Point mutations in a minibinder against an aromatic-ring-hydroxylating dioxygenase beta subunit

The target is the beta subunit of an aromatic-ring-hydroxylating dioxygenase from Actinomycetes.

Target sequence: MDGSLVTGIHQLYARQSHLIDGGHADAWARTFTPDGEFHSPTYPAPVVGRDRLRAFAEDFAHAAREAGEVRRHVVTNLFVESADTTQAQVSAYLQVIGTRVTGDTAILRFTTVSDRLVRDGQDWRIARRDVRRDDTA

Starting binder sequence: GLRERVREIKEALAEAMKAIEAKVKGKRKFYKNKILKLASEIEKMIYGKMTKEEKKEFKEITRQLVKVINNGYRFAYELASYRLKKLLKEVMAK

Modelled complex:
């Protein structure tokens, strides 16, 4: 597997976290393809397409502000299962960590993601993200 | 009226949040039931003002609230609570 492909994928995930955590909802939505899909059992329906992804990220940011909480998306154990010059399959752990204005820090959510990526020029974008939770009972 | 019910549901949403943070199951169930009753009453009052998409969203938010109150998932509850308040604000502004 070409190391430059893997490095580019790692940059996508790092940048994506900074974008949603920094309130850059439109730029975060563009880390997905135009018809990109976000599937999570936490939410009642998948979020499909950049307009809905942007709205989701905006709502997420506003809810965090209302709660008086700084939230960080921390991606770890990023595993590029396969990649070529056009597409990739990635698994990772994804934590959402919150810090209250009172100083308390907590892990709000610990999940795994399975992502299908496509390459557009030099940019990797997520075509589909599937989130899984460990608390399934 | 409508404004009183909206004030009441906002108060119940805040109390359910406290119960989630304190991990007090009895209070979570009490405020869950109160939120559902108020949401049903509000839905009837605003039904004619809602678009088809807003009606779908109202139903989705209500299901999410029930799920996350039962499980005590704080940040998902906060998102669902925000979405409900936002939807009510938008519909009432029409």
């Amino acid at each position: 597997m070409d190391g430059s492909l893997v490095t580019g994928i790692h940059q996508l995930y790092a940048r994506q976290s900074h974008l949603i955590d920094g309130g850059h909802a439109d730029a975060w939505a563009r880390t997905f393809t135009p018809d990109g899909e976000f599937h999570s059992p936490t939410y009642p329906a998948p979020v499909v397409g950049r307009d809905r992804l942007r709205a989701f990220a905006e709502d997420f940011a506003h809810a965090a502000r209302e709660a008086g909480e700084v939230r960080r998306h921390v991606v770890t154990n990023l595993f590029v299962e396969s990649a070529d010059t056009t597409q990739a399959q990635v698994s990772a752990y994804l934590q959402v960590i919150g810090t209250r204005v009172t100083g308390d820090t907590a892990i709000l959510r610990f999940t795994t993601v399975s992502d299908r990526l496509v390459r557009d020029g030099q940019d990797w974008r997520i075509a589909r993200r599937d989130v899984r939770r460990d608390d399934t009972a | 009226g409508l404004r009183e019910r909206v004030r009441e549901i906002k108060e119940a949403l805040a109390e359910a949040m406290k119960a989630i943070e304190a991990k007090v199951k009895g209070k979570r169930k009490f405020y869950k039931n109160k939120i559902l009753k108020l949401a049903s009453e509000i839905e009837k009052m605003i039904y004619g003002k809602m678009t088809k998409e807003e009606k779908k969203e109202f139903k989705e938010i209500t299901r999410q609230l029930v799920k996350v109150i039962n499980n005590g998932y704080r940040f998902a509850y906060e998102l669902a609570s925000y979405r409900l308040k936002k939807l009510l604000k938008e519909v009432m502004a029409k």

All structures, and every judgement of whether a mutation strengthens, weakens or maintains binding, come from computation rather than measurement.

The first design carries R63K in helix 3 of the binder and is predicted to bind about as well as the starting sequence, which remains the parent. Arg63 only grazes target Pro44, whereas Lys63 rests against it. The closer contact brings no evident gain.

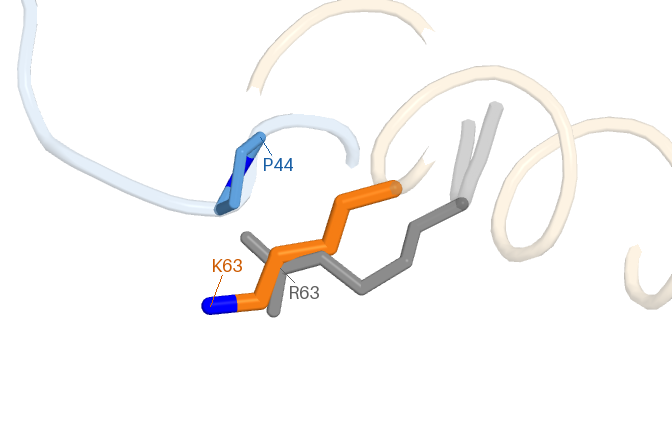
R63K beside target Pro44, with the old side chain in gray, the new one in orange and the target in blue. The close-ups each come from a single predicted structure, whose polar contacts are dashed; a bond that most other predictions lack is treated as absent in the text.

With K86Y in helix 4, the design is predicted to bind worse, and the parent is kept. Lys86 forms a salt bridge with target Asp59, which a neutral tyrosine cannot reproduce. That loss is a plausible cause, although the mutant complex cannot be modelled reliably.

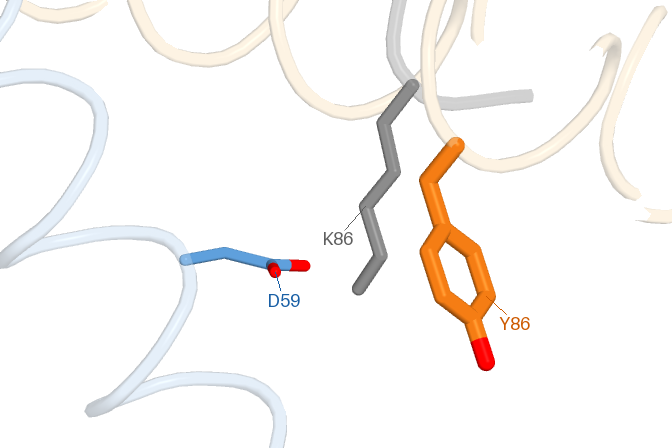
K86Y near target Asp59, with the variant overlaid on the parent's pose.

L79P, also in helix 4, is predicted to worsen binding and is set aside. Leu79 lies against target Tyr43 and Asp59. The mutant's placement is uncertain, but proline has a shorter reach and lacks the backbone amide hydrogen, so it probably disturbs both the packing and the helix.

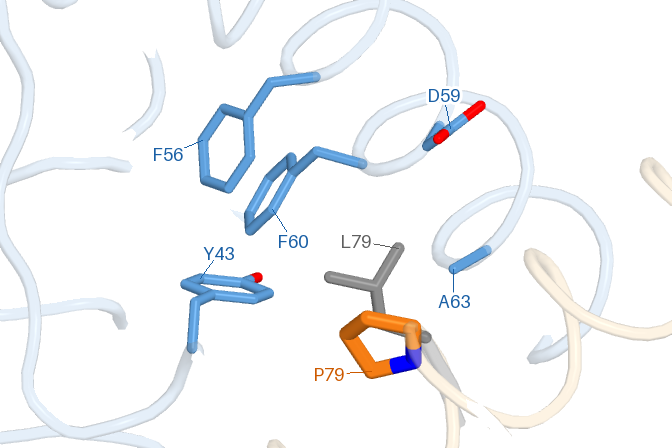
L79P with target Tyr43, Phe56, Asp59, Phe60 and Ala63.

The design with F75E in helix 4 is predicted to bind far better and becomes the parent. Phe75 sits among target Phe60, Arg71, Leu108 and Arg109. Glu75 still touches the first three and forms a salt bridge with Arg109. A site flanked by arginines appears to suit glutamate, whose methylene groups preserve some packing while its carboxylate offsets the positive charge.

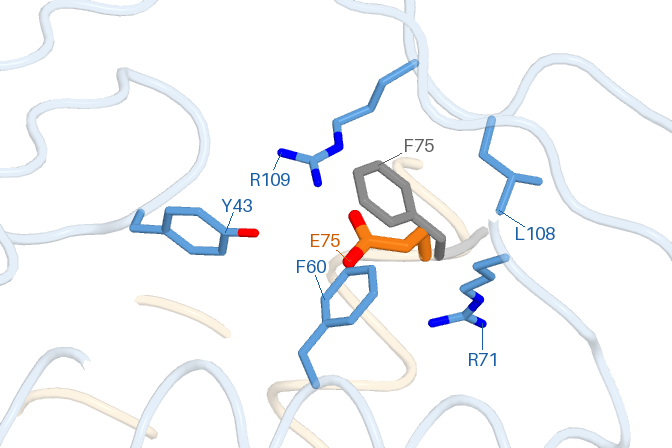
F75E among target Tyr43, Phe60, Arg71, Leu108 and Arg109.

R74Q, at the adjacent binder position, makes predicted binding far worse and is not retained. Arg74 pairs with target Glu69, despite lying near the like charges of target Arg71 and Arg100, whereas Gln74 merely brushes Arg100. Binder Tyr73 and Ala76 gain contacts with target Thr42 and Tyr43, respectively, but others vanish, including the hydrogen bond from binder Lys67 and the packing of Glu75 against target Arg71. The salt bridge seems to outweigh the nearby repulsion and may help position its neighbours.

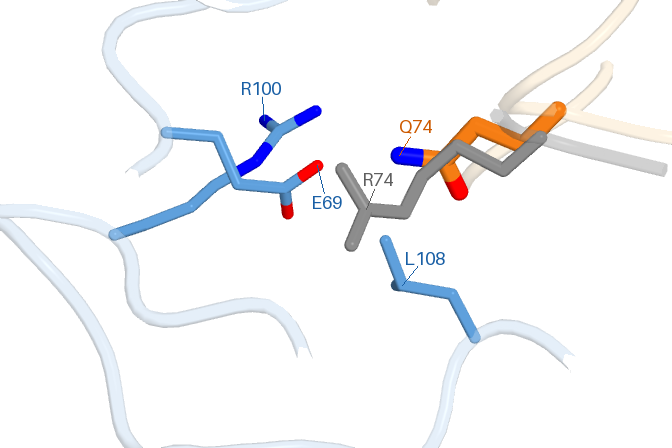
R74Q with target Glu69, Arg100 and Leu108.

Introducing Y82T into helix 4 gives a design predicted to bind far worse, so the parent stands. Tyr82 spans Asp59, His62 and Ala63 on a target helix. The mutant has no dependable modelled position, but threonine is presumably too short to cover this surface, and its beta branch is less suited to a helix.

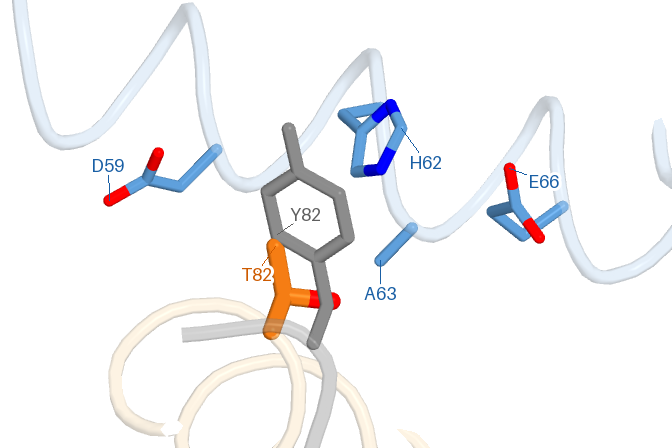
Y82T facing target Asp59, His62, Ala63 and Glu66.

K67V in helix 3 leaves predicted binding about the same and is not carried forward. Lys67 donates a hydrogen bond to the backbone of target Pro41 and leans on Thr42, while Val67 makes only marginal contact with either. In this parent, the lysine's interactions appear dispensable.

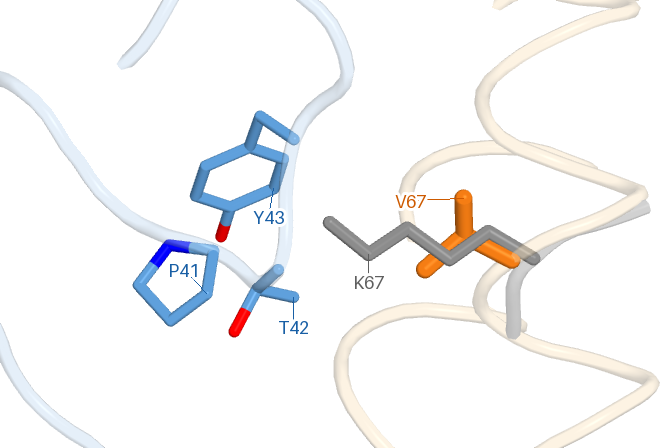
K67V beside target Pro41, Thr42 and Tyr43.

The Y73W design, mutated in the loop before helix 4, is predicted to bind better and replaces the parent. Tyr73 contacts target Arg133 and Asp135 and hydrogen-bonds to both. Trp73 keeps both contacts and a hydrogen bond to Asp135, and also reaches target Pro41, Thr42 and Thr136. The broader indole surface probably more than repays the lost hydrogen bond to Arg133.

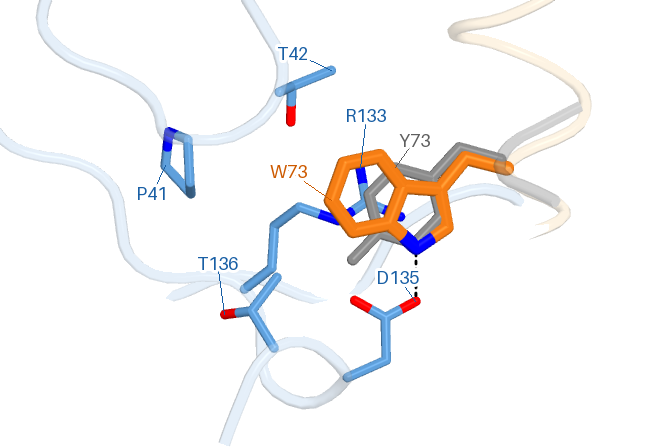
Y73W with target Pro41, Thr42, Arg133, Asp135 and Thr136.

For A76E in helix 4, the prediction is worse binding, and alanine stays. Ala76 scarcely reaches target Thr42, whereas Glu76 lies against it and forms salt bridges with target Arg109 and Arg133. Binder residues 63, 64 and 67 also gain contacts with the target loop around Thr42, but Gln64 loses target Pro44 and Leu79 loses target Tyr43. Accommodating the larger side chain may shift the interface at a cost that the new charge pairs do not cover.

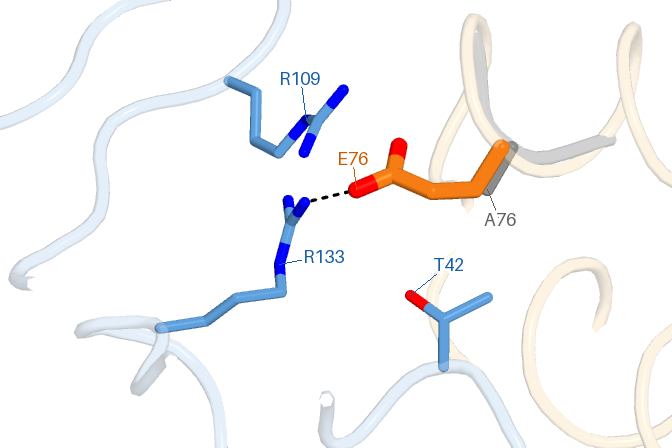
A76E near target Thr42, Arg109 and Arg133.

The R74W design is predicted to bind worse than the parent and is dropped. Trp74 settles against target Leu108 but gives up the salt bridge to Glu69. Binder Glu75 gains a salt bridge with target Arg133 while losing its packing against Phe60 and Arg71. As with glutamine, removing this arginine appears to cost a charge pair and unsettle the adjacent glutamate.

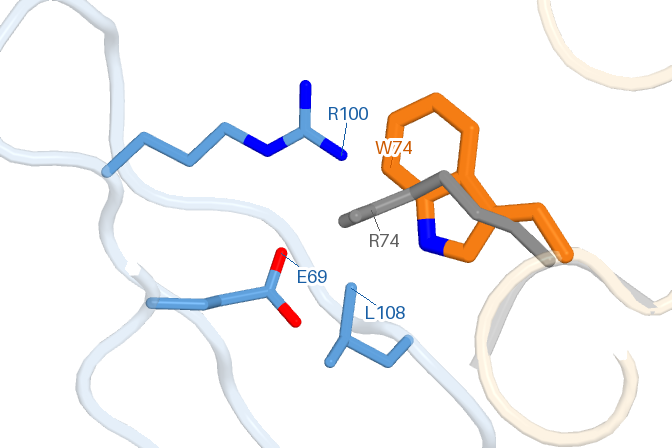
R74W with target Glu69, Arg100 and Leu108.

Q64M in helix 3 yields a design predicted to bind better, which becomes the parent. Gln64 touches target Pro44, and Met64 extends that contact to Tyr43. A flexible, nonpolar side chain is probably a better match than an amide for these two rings.

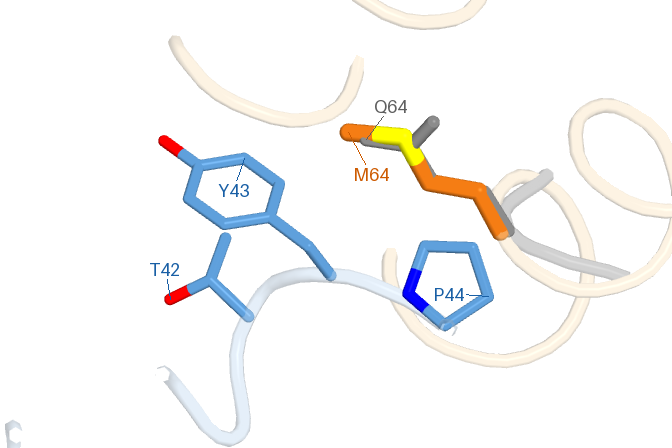
Q64M beside target Thr42, Tyr43 and Pro44.

With L79R, predicted binding is far worse, and leucine is retained. In place of leucine's packing against target Tyr43 and Asp59, Arg79 hydrogen-bonds to Tyr43 and contacts Asp59, Phe60 and Ala63, but brings its charge close to target Arg109. Binder Arg83 gains a salt bridge to Asp59, while Met64 and Tyr82 lose target Pro44 and Ala63, respectively. Repulsion and crowding likely outweigh the added contacts.

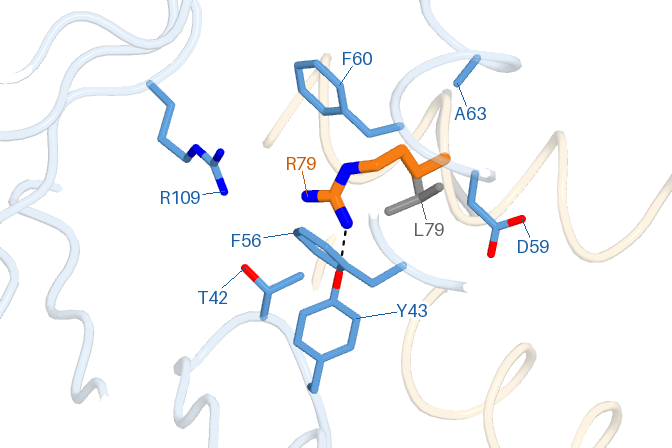
L79R among target Tyr43, Asp59, Phe60, Ala63 and Arg109.

R83Q in helix 4 has no appreciable effect on predicted binding, leaving the parent unchanged. Both side chains lie against target Asp59, and Gln83 adds a hydrogen bond to it. That bond may simply compensate for removing a positive charge near the aspartate.

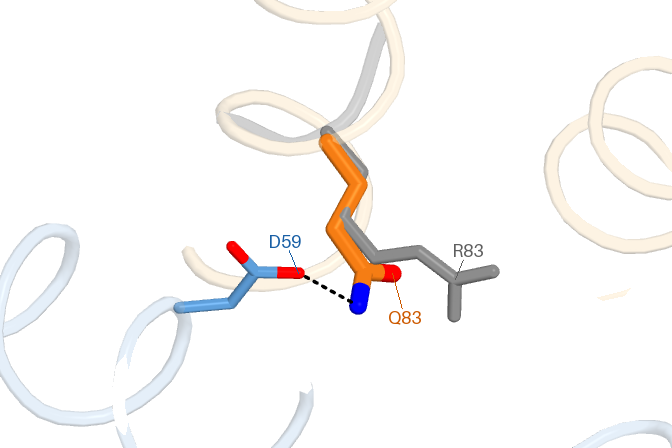
R83Q next to target Asp59.

The design bearing W73R is predicted to bind far worse and is discarded. In the parent, Trp73 covers target Thr42, Arg133, Asp135 and Thr136. Arg73 forms a salt bridge with Asp135 but loses Thr42 and Thr136, and lies against the similarly charged Arg133. This mixed-charge patch seems to favor a broad, neutral ring.

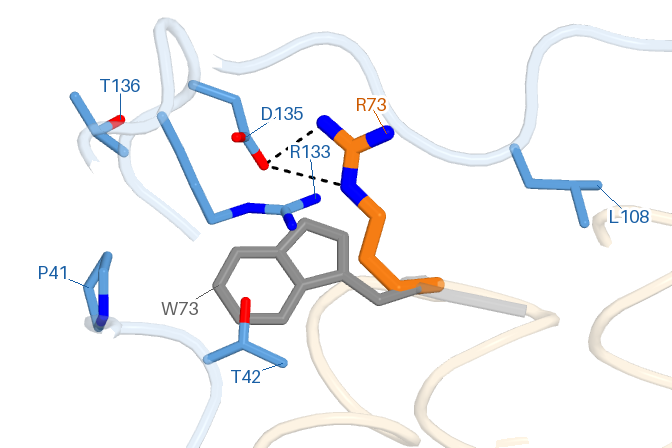
W73R with target Thr42, Arg133, Asp135 and Thr136.

K67V, now made in a parent containing Trp73 and Met64, is predicted to worsen binding and is not adopted. Valine again trades the hydrogen bond to the backbone of target Pro41 for glancing contacts with Pro41 and Thr42. These similar contacts do not explain why the mutation was neutral earlier, though its effect may depend on the surrounding sequence.

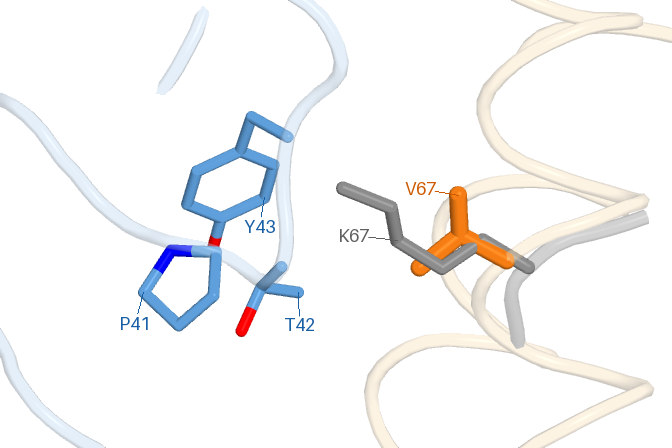
K67V near target Pro41, Thr42 and Tyr43.

The reversion W73Y gives a design predicted to bind worse, so tryptophan stays. Tyr73 recovers its hydrogen bond to target Arg133 but does not reach Thr42 or Thr136, although binder Lys67 regains contact with Thr42. This agrees with the earlier comparison and suggests that coverage matters more here than another hydrogen bond.

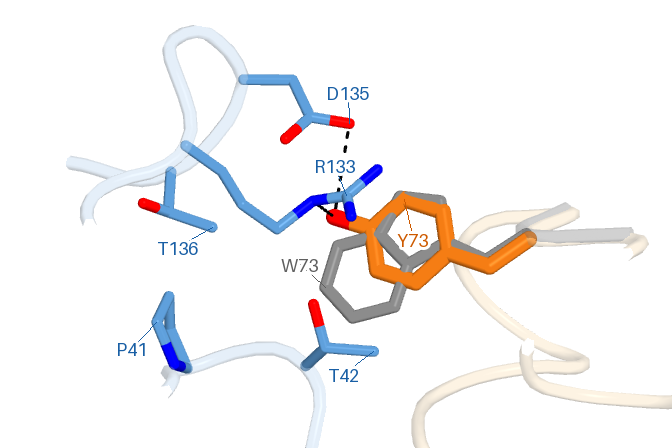
W73Y with target Pro41, Thr42, Arg133, Asp135 and Thr136.

The best design of the series combines Q64M, Y73W and F75E. It is predicted to bind far better than the starting binder, and its interface is modelled with confidence.

Final binder sequence: GLRERVREIKEALAEAMKAIEAKVKGKRKFYKNKILKLASEIEKMIYGKMTKEEKKEFKEITRMLVKVINNGWREAYELASYRLKKLLKEVMAK

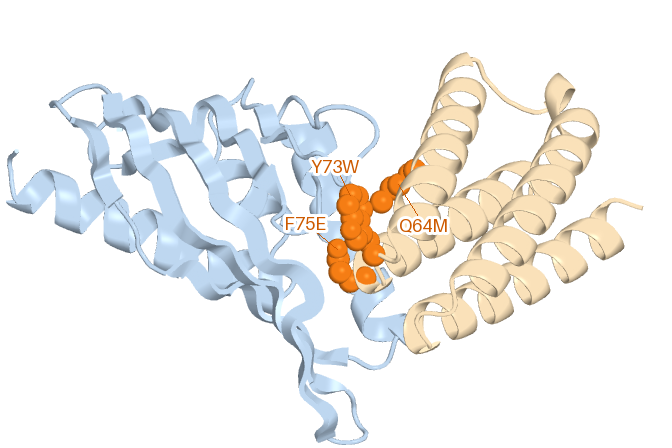
The final complex, with the target in pale blue, the binder in pale orange and the side chains that differ from the start as orange spheres.

Against this target, the predictions favor an interface carried by helix 4 and its preceding loop, with support from helix 3. The largest gain comes from an acidic residue at binder position 75, paired with target Arg109. Basic residues are preferred at positions 74 and 86, opposite target Glu69 and Asp59. The favored packing residues are tryptophan at 73 across target Thr42, Arg133, Asp135 and Thr136, leucine at 79 against Tyr43, tyrosine at 82 along the target helix, and methionine at 64 on Tyr43 and Pro44. In that setting, binder Lys67 and its hydrogen bond to the target backbone are also worth keeping, whereas positions 63 and 83 tolerate the substitutions tried.

The predictions disfavor proline at binder position 79, a short side chain at 82, neutral replacements at 74, glutamate in place of the small Ala76, and arginine at 73 or 79, where it meets target arginines. New salt bridges alone do not ensure better predicted binding, particularly when existing packing is lost.